Client: What surface does this nanobody cover on its target, a flavin reductase family protein from Alphaproteobacteria?

Target: MTPELNSAFKAAMRRLAATVTVLSTTAENGSRHGMTATAVTSVSADPPAVLACVNRSAALHAQLGLGRRLCINLLHCSQQRLSEVFAGGMEGDIRFNEGDWLNNAEGVPYLADAQANIFCEIEALHAYGTHSVCIGRVTSAVCRADVAPLVYQDGTYMCTGPLVE

Starting nanobody: DVQLVESGGGLVQPGGSLRLSCAASGFTFSDFNMGWFRQAPGKEREFIGGISWFRGMKYYAVSVKGRFTISRDNSKNTLYLQMNSLRPEDTAVYYCAAQEYNLEYQETLDEYWGQGTLVTVSS

Predicted structure:
């Protein structure tokens, strides 16, 4: 990729406002893994399915596989701290000391009081360049009553609000 | 060229205090997560605390929480570690680390390490 294209791509992506999530899962040995992610979207209504793009060099990527389970935790705008804690390679269980983490019946960690928790089973995992496209069939979802998602845009965090006239 | 240079290490008695500095050059300091690691002889490198690029959110290992304080001064391109109530088990080489993480596509772009500064806690 040329330096000019790389710069243009980065600039374009900073304009793509995204809901901030934390992906969370458990390794076979019981250790917890999580990472902040913004490349998450719905894929299908029937079956209900979501997509996440996960860097192949991330520790969480090693825990992905067909039939494996994860939670997509959409963050509430009050949970910016958790986005910062799970962003980057300073990993391990120490990060799970931040926030109220619970486990579901299958042992998948999820964040209490998140905007939403979307539990899924991985049904497709396709490598492309630096990332894998991970498609998960939704098995359960829990939503917080108030709707105030954390958004990241142009290098900054924000809540959402109605258009102002 | 990128450099992280730690300073402020030395010999201190148990219960004492030290302040470590990490001078950074060769990259845009304010865009990077910064962290402190330590490595005691014969042991694996241990993360002890970090401070985020965005508004300086701080987090610590349980072993140092309440005793150590991380701060950064973006105008001086310097990371600090204030160590209080030092114990003999805090004896280690302390390393400064910098990591750029792109939130828009969850990529660790660059990671840099200092050469370390020795802290010895003994009576």
């Amino acid at each position: 990729m040329t330096p000019e294209l790389n710069s243009a791509f980065k600039a374009a992506m900073r304009r793509l406002a995204a809901t901030v999530t934390v992906l969370s899962t458990t390794a076979e040995n019981g250790s917890r893994h999580g990472m902040t992610a913004t490349a998450v979207t719905s894929v299908s209504a029937d079956p209900p399915a979501v997509l996440a793009c996960v860097n192949r060099s991330a520790a969480l990527h090693a825990q992905l596989g067909l039939g494996r389970r994860l939670c997509i935790n959409l963050l509430h705008c009050s949970q910016q701290r958790l986005s910062e804690v799970f962003a980057g390679g300073m990993e391990g269980d120490i990060r799970f000391n931040e926030g109220d983490w619970l486990n579901n019946a299958e042992g998948v960690p999820y964040l209490a009081d998140a905007q939403a928790n979307i539990f899924c089973e991985i049904e497709a995992l396709h490598a492309y360049g630096t990332h894998s496209v991970c498609i998960g069939r939704v098995t359960s979802a829990v939503c917080r009553a108030d709707v105030a998602p954390l958004v990241y845009q142009d290098g900054t965090y924000m809540c959402t609000g109605p258009l102002v006239e | 060229d990128v450099q992280l240079v730690e300073s402020g290490g030395g010999l201190v008695q148990p219960g004492g205090s030290l302040r470590l500095s990490c001078a950074a050059s060769g990259f845009t300091f304010s865009d990077f997560n910064m962290g402190w690691f330590r490595q005691a002889p014969g042991k694996e490198r241990e993360f002890i605390g970090g401070i985020s690029w965005f508004r300086g959110m701080k987090y610590y290992a349980v072993s140092v929480k309440g005793r150590f304080t991380i701060s950064r001064d973006n105008s001086k391109n310097t990371l600090y570690l204030q160590m209080n109530s030092l114990r003999p088990e805090d004896t280690a080489v302390y390393y400064c680390a910098a990591q750029e993480y792109n939130l828009e596509y969850q990529e660790t772009l660059d990671e840099y390490w200092g050469q370390g500064t020795l802290v010895t806690v003994s009576s």

Consultant: It covers helices, strands and loops, where hydrophobic patches lie among charged side chains and exposed backbone. All structures and binding effects here are predicted, not measured. Each variant is compared with the parent, the best design so far.

Client: What does tyrosine 59 to aspartate do in CDR2?

Consultant: The modelled interface deteriorates sharply. Tyr59 only grazes the target's Val85, Met90 and Glu98, yet the variant has no reliable pose. Aspartate may be repelled by Glu98.

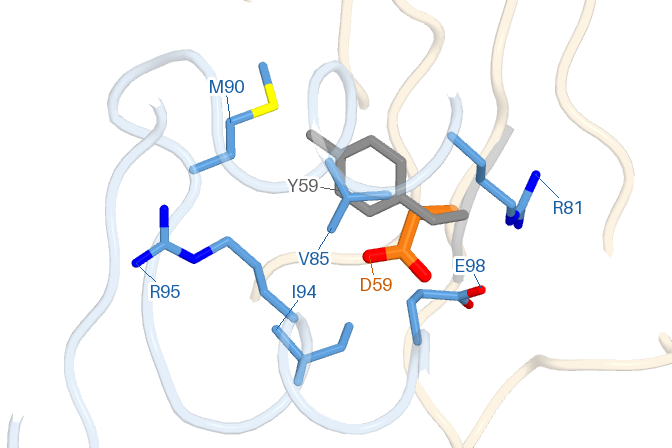
Tyrosine 59 (gray) to aspartate (orange), overlaid on the parent's pose, with target Val85, Met90 and Glu98 (blue). The close-ups each come from a single predicted structure, whose polar contacts are dashed; only those that persist from model to model count as bonds in the text.

Client: And that mutation together with leucine 103 to asparagine, in CDR3?

Consultant: Again there is a large deterioration. Leu103 rests against the target's Thr36, Thr38, Tyr152 and Tyr157. No dependable pose emerges, but Asp59 alone does that too.

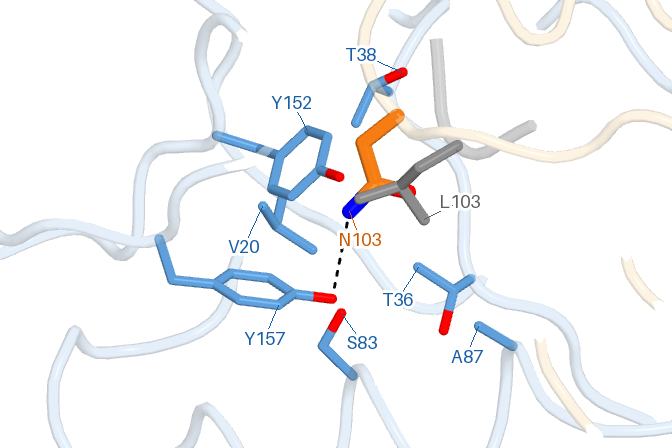
Leucine 103 to asparagine, with target Thr36, Tyr152 and Tyr157.

Client: What about leucine 103 to serine alone?

Consultant: The modelled interface deteriorates severely, leaving the placement uncertain. Serine is probably too small and polar to replace leucine against the target's tyrosines.

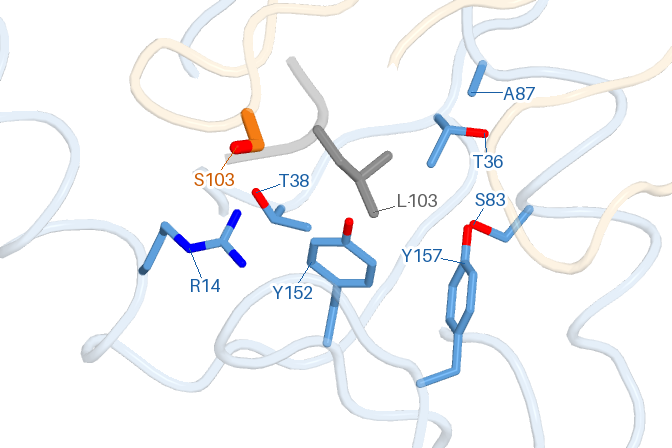
Leucine 103 to serine, overlaid on the parent's pose, with target Tyr152 and Tyr157.

Client: Methionine 57 to histidine in CDR2, with leucine 103 to asparagine?

Consultant: The deterioration is large. Met57 lies against the target's Arg81 and Glu84 in the parent, while the variant lacks a convincing pose. Losing leucine is a plausible cause, though neither mutation is isolated.

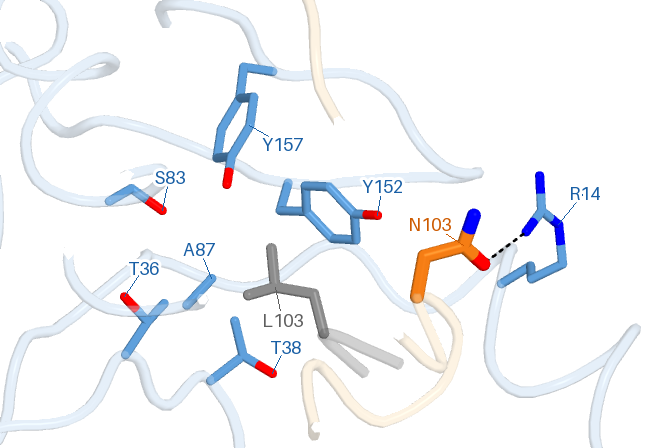
Leucine 103 to asparagine, with target Thr38, Tyr152 and Tyr157.

Client: How does tyrosine 59 to arginine fare?

Consultant: The modelled interface deteriorates, though less than with aspartate, and the pose is unsettled. Neither charge suits this position, suggesting that the ring matters.

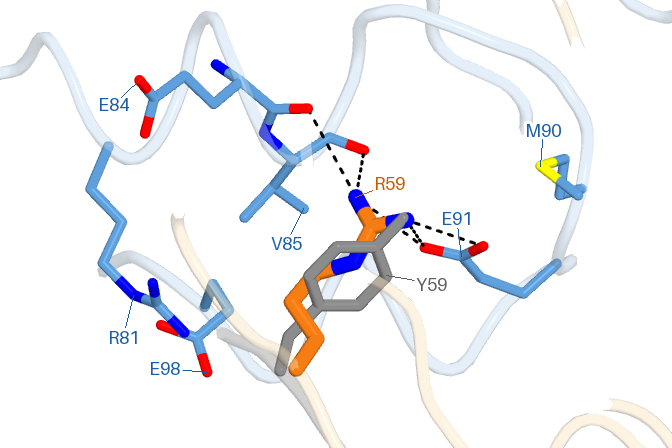
Tyrosine 59 to arginine, with target Val85, Met90 and Glu98.

Client: Glycine 35 to leucine in CDR1, plus leucine 103 to phenylalanine?

Consultant: Together they make the modelled interface deteriorate greatly, with no trustworthy pose. Gly35 just brushes the target's Met90, and Leu103 is already packed. Added bulk could crowd either site.

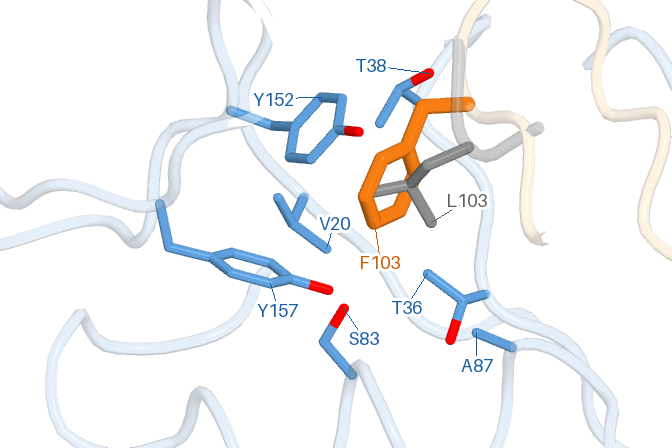
Leucine 103 to phenylalanine, with target Thr36, Tyr152 and Tyr157.

Client: And glutamine 106 to glycine, in CDR3?

Consultant: The modelled interface deteriorates. Gln106 lies against the target's Met35 and Ala37 and hydrogen-bonds to its Cys53 backbone. Glycine has no side chain to do this, which may explain the uncertain placement.

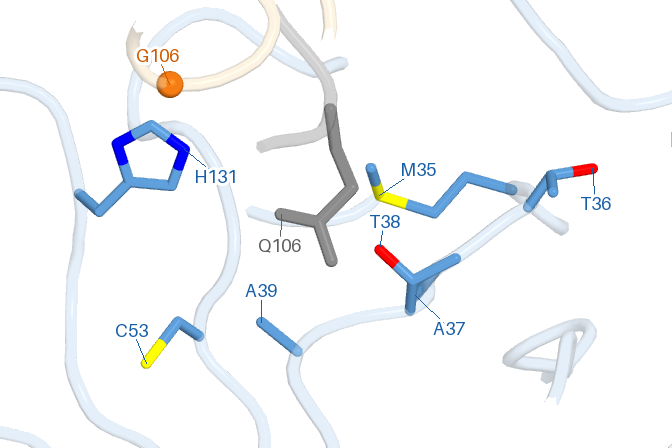
Glutamine 106 to glycine, overlaid on the parent's pose, with target Met35, Ala37 and Cys53.

Client: What about methionine 57 to serine, with threonine 108 to isoleucine in CDR3?

Consultant: The modelled interface improves, and this becomes the parent. Ser57 gives up packing against the target's Arg81 but hydrogen-bonds to its Glu84, while binder Tyr59 settles against target Val85, Arg95 and Glu98. Position 108 only skims target Asn55 either way. The contacts point toward serine, but the two effects are not separated.

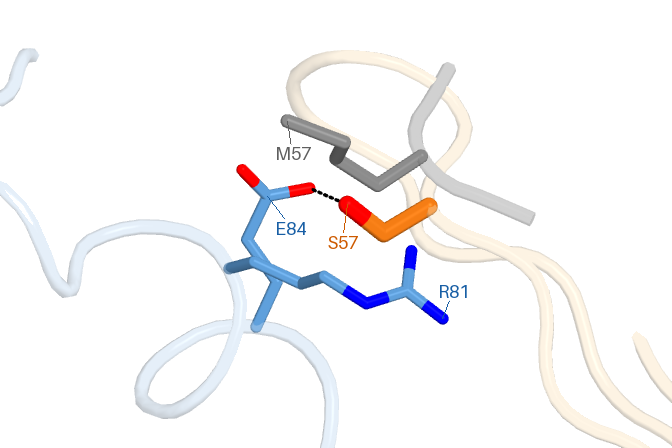
Methionine 57 to serine, with target Arg81 and Glu84.

Client: Glutamine 106 to isoleucine?

Consultant: A steep deterioration follows. Glutamine packs against the target's Met35 and Ala37, whereas isoleucine yields no reliable pose. Taken with glycine, this suggests the site needs a long side chain with a polar tip.

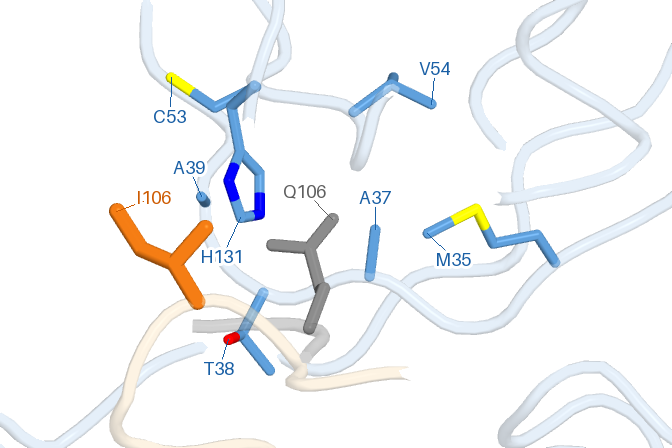
Glutamine 106 to isoleucine, with target Met35, Ala37 and Cys53.

Client: And glutamine 99 to isoleucine, in CDR3?

Consultant: The modelled interface improves greatly, so Ile99 is carried forward. Glutamine touches the target's Gly88 and Gly89, hydrogen-bonding to the latter's backbone; isoleucine lies against Gly89 and Met90. Binder Asn33 also gains a hydrogen bond to the Gly88 backbone. These gains apparently outweigh losses that include the backbone hydrogen bonds from binder Leu103 and Glu104 to target Thr38.

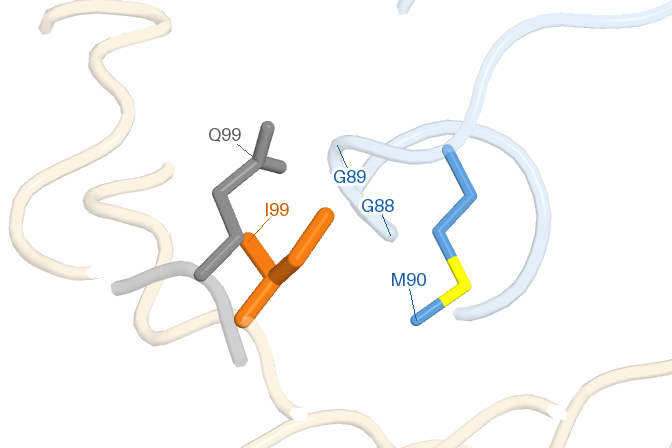
Glutamine 99 to isoleucine, with target Gly88, Gly89 and Met90.

Client: What does asparagine 102 to aspartate do in the same loop?

Consultant: It improves the modelled interface and joins the parent. Asparagine has no steady partner, but aspartate forms a salt bridge with the target's Lys10. Binder Glu107 loses its own bridge to that lysine, so position 102 may simply place the charge better.

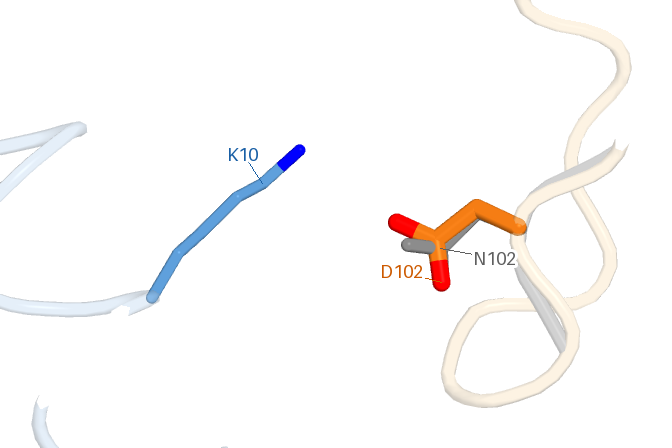
Asparagine 102 to aspartate, with target Lys10.

Client: Tyrosine 59 to asparagine, with tyrosine 105 to isoleucine in CDR3?

Consultant: The modelled interface deteriorates badly. Tyr59 covers the target's Val85, Ile94, Arg95 and Glu98, a patch asparagine hardly reaches. Ile105 keeps target Phe9 and adds Met13, but loses packing against Lys10 and His131 and a backbone hydrogen bond to Asn55. Either missing ring could be responsible.

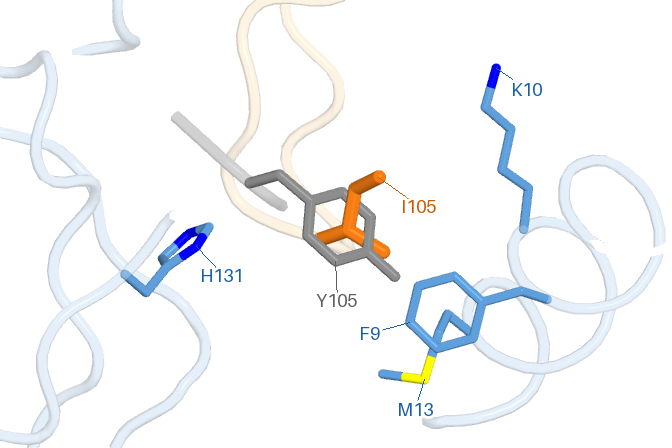
Tyrosine 105 to isoleucine, with target Phe9, Lys10, Met13 and His131.

Client: In CDR2, phenylalanine 54 to tryptophan with arginine 55 to tyrosine?

Consultant: The modelled interface holds about level, and the parent stays. Trp54 keeps the target's Tyr157 but loses Gln80, Glu84 and Thr156. Tyr55 adds packing against Gln80 and Glu84, perhaps compensating.

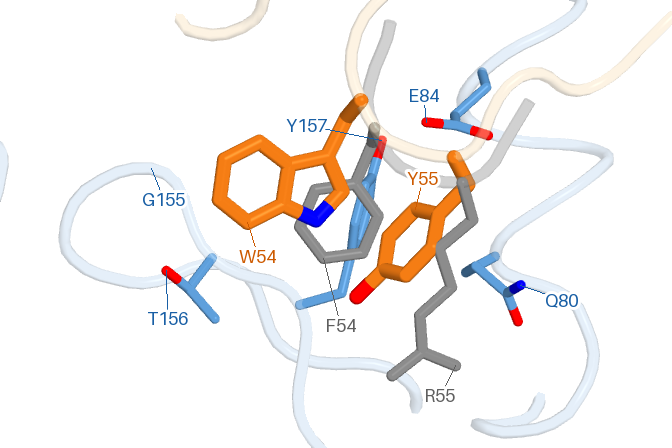
Phenylalanine 54 to tryptophan and arginine 55 to tyrosine, with target Gln80, Glu84 and Tyr157.

Client: How about glutamate 107 to tryptophan, in CDR3?

Consultant: The deterioration is severe, with no dependable pose. Glu107 only grazes the target's Lys10 and Asn55, so its contacts do not explain this.

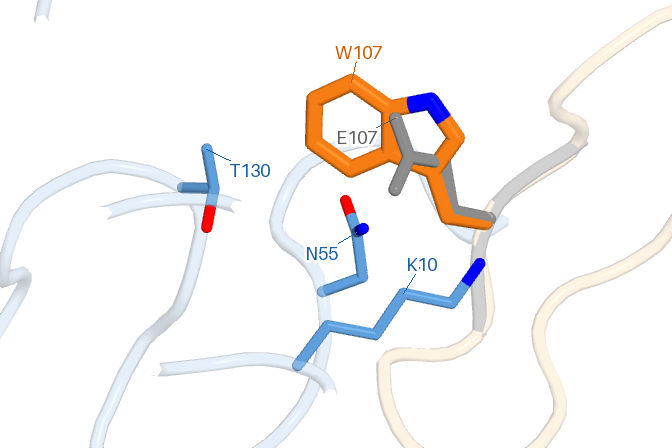
Glutamate 107 to tryptophan, with target Lys10, Asn55 and Thr130.

Client: Lysine 58 to threonine, in CDR2?

Consultant: The modelled interface is essentially unchanged, so lysine stays. Both residues hydrogen-bond to the target's Arg81 through their backbone, which probably makes the side chain unimportant.

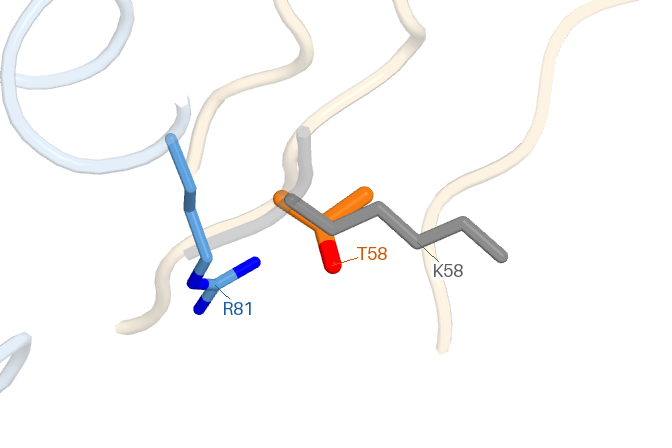
Lysine 58 to threonine, with target Arg81.

Client: And tryptophan 53 to histidine, also in CDR2?

Consultant: The modelled interface improves, giving a new parent. Tryptophan by now merely brushes the target's Gly155, and histidine makes no steady contact. Binder Phe54 and Leu103 lose packing against target Thr156 and Thr38 respectively, so the contacts leave the gain unexplained.

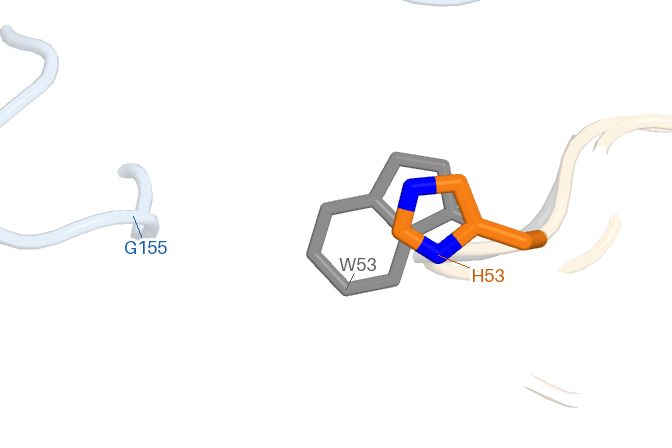
Tryptophan 53 to histidine, with target Gly155.

Client: What about tyrosine 59 to lysine?

Consultant: The modelled interface deteriorates sharply. Lysine leaves the target's Val85, Ile94, Arg95 and Glu98 to lie against Met90 and hydrogen-bond to its backbone. Binder Asn33 also loses its hydrogen bonds to target Ala87 and Gly88. A flexible chain seems a poor substitute for the broad ring.

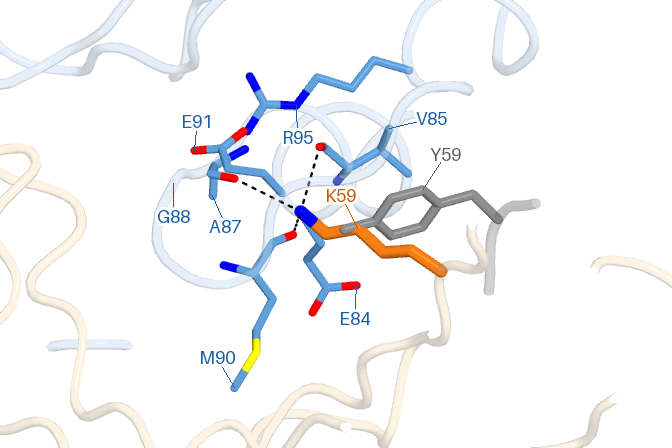
Tyrosine 59 to lysine, with target Val85, Met90 and Arg95.

Client: And lysine 58 to threonine on the present parent?

Consultant: There is little change in the modelled interface, and the parent is kept. The backbone hydrogen bond to the target's Arg81 persists.

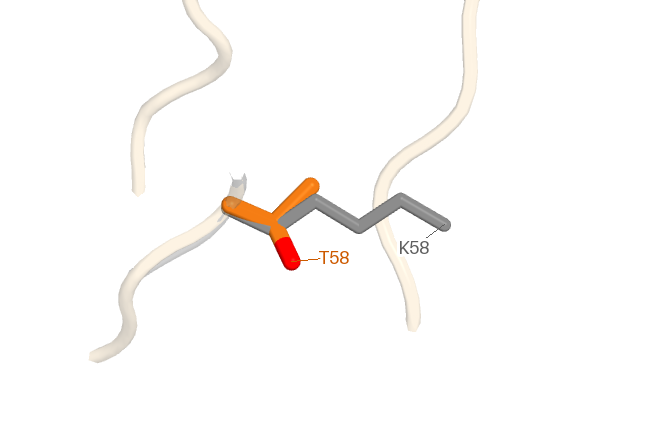
Lysine 58 to threonine, with no target residue close enough to draw.

Client: Which design comes out best?

Consultant: The one carrying His53, Ser57, Ile99, Asp102 and Ile108. Its interface is confidently modelled and greatly improved over the start.

Its sequence: DVQLVESGGGLVQPGGSLRLSCAASGFTFSDFNMGWFRQAPGKEREFIGGISHFRGSKYYAVSVKGRFTISRDNSKNTLYLQMNSLRPEDTAVYYCAAIEYDLEYQEILDEYWGQGTLVTVSS

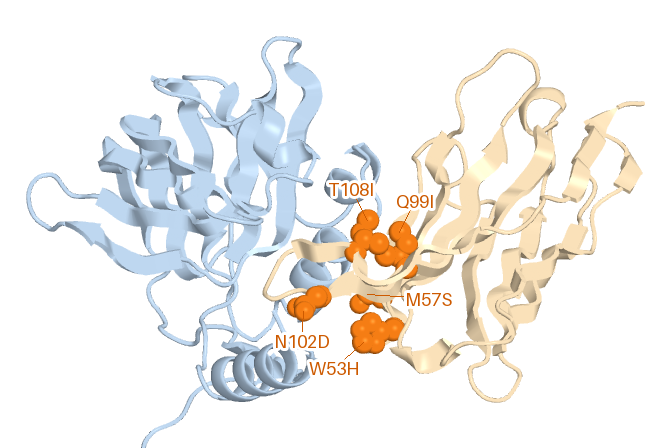
The final complex, with the target pale blue, the binder pale orange and side chains that differ from the start as orange spheres.

Client: So what does this target want from a binder?

Consultant: The predictions favor hydrophobic side chains of fitting size in CDR3: isoleucine at 99 against the target's Gly89 and Met90, and leucine at 103 against its Tyr152 and Tyr157. They favor tyrosine at 59 across target Val85, Ile94, Arg95 and Glu98, and possibly at 105 beside target Phe9 and His131, although that position never changes alone.

Among polar contacts, they favor aspartate at 102 for target Lys10 and glutamine at 106 for the target backbone at Cys53 and Asn55. Serines at 52 and 57 supply hydrogen bonds to target Glu84, though their individual worth is untested. Histidine is preferred to tryptophan at 53, and 58 accepts lysine or threonine.

They disfavor aspartate, arginine or lysine at 59, serine at 103, glycine or isoleucine at 106, and tryptophan at 107. Added bulk at 35 and 103 together is also predicted to fare poorly.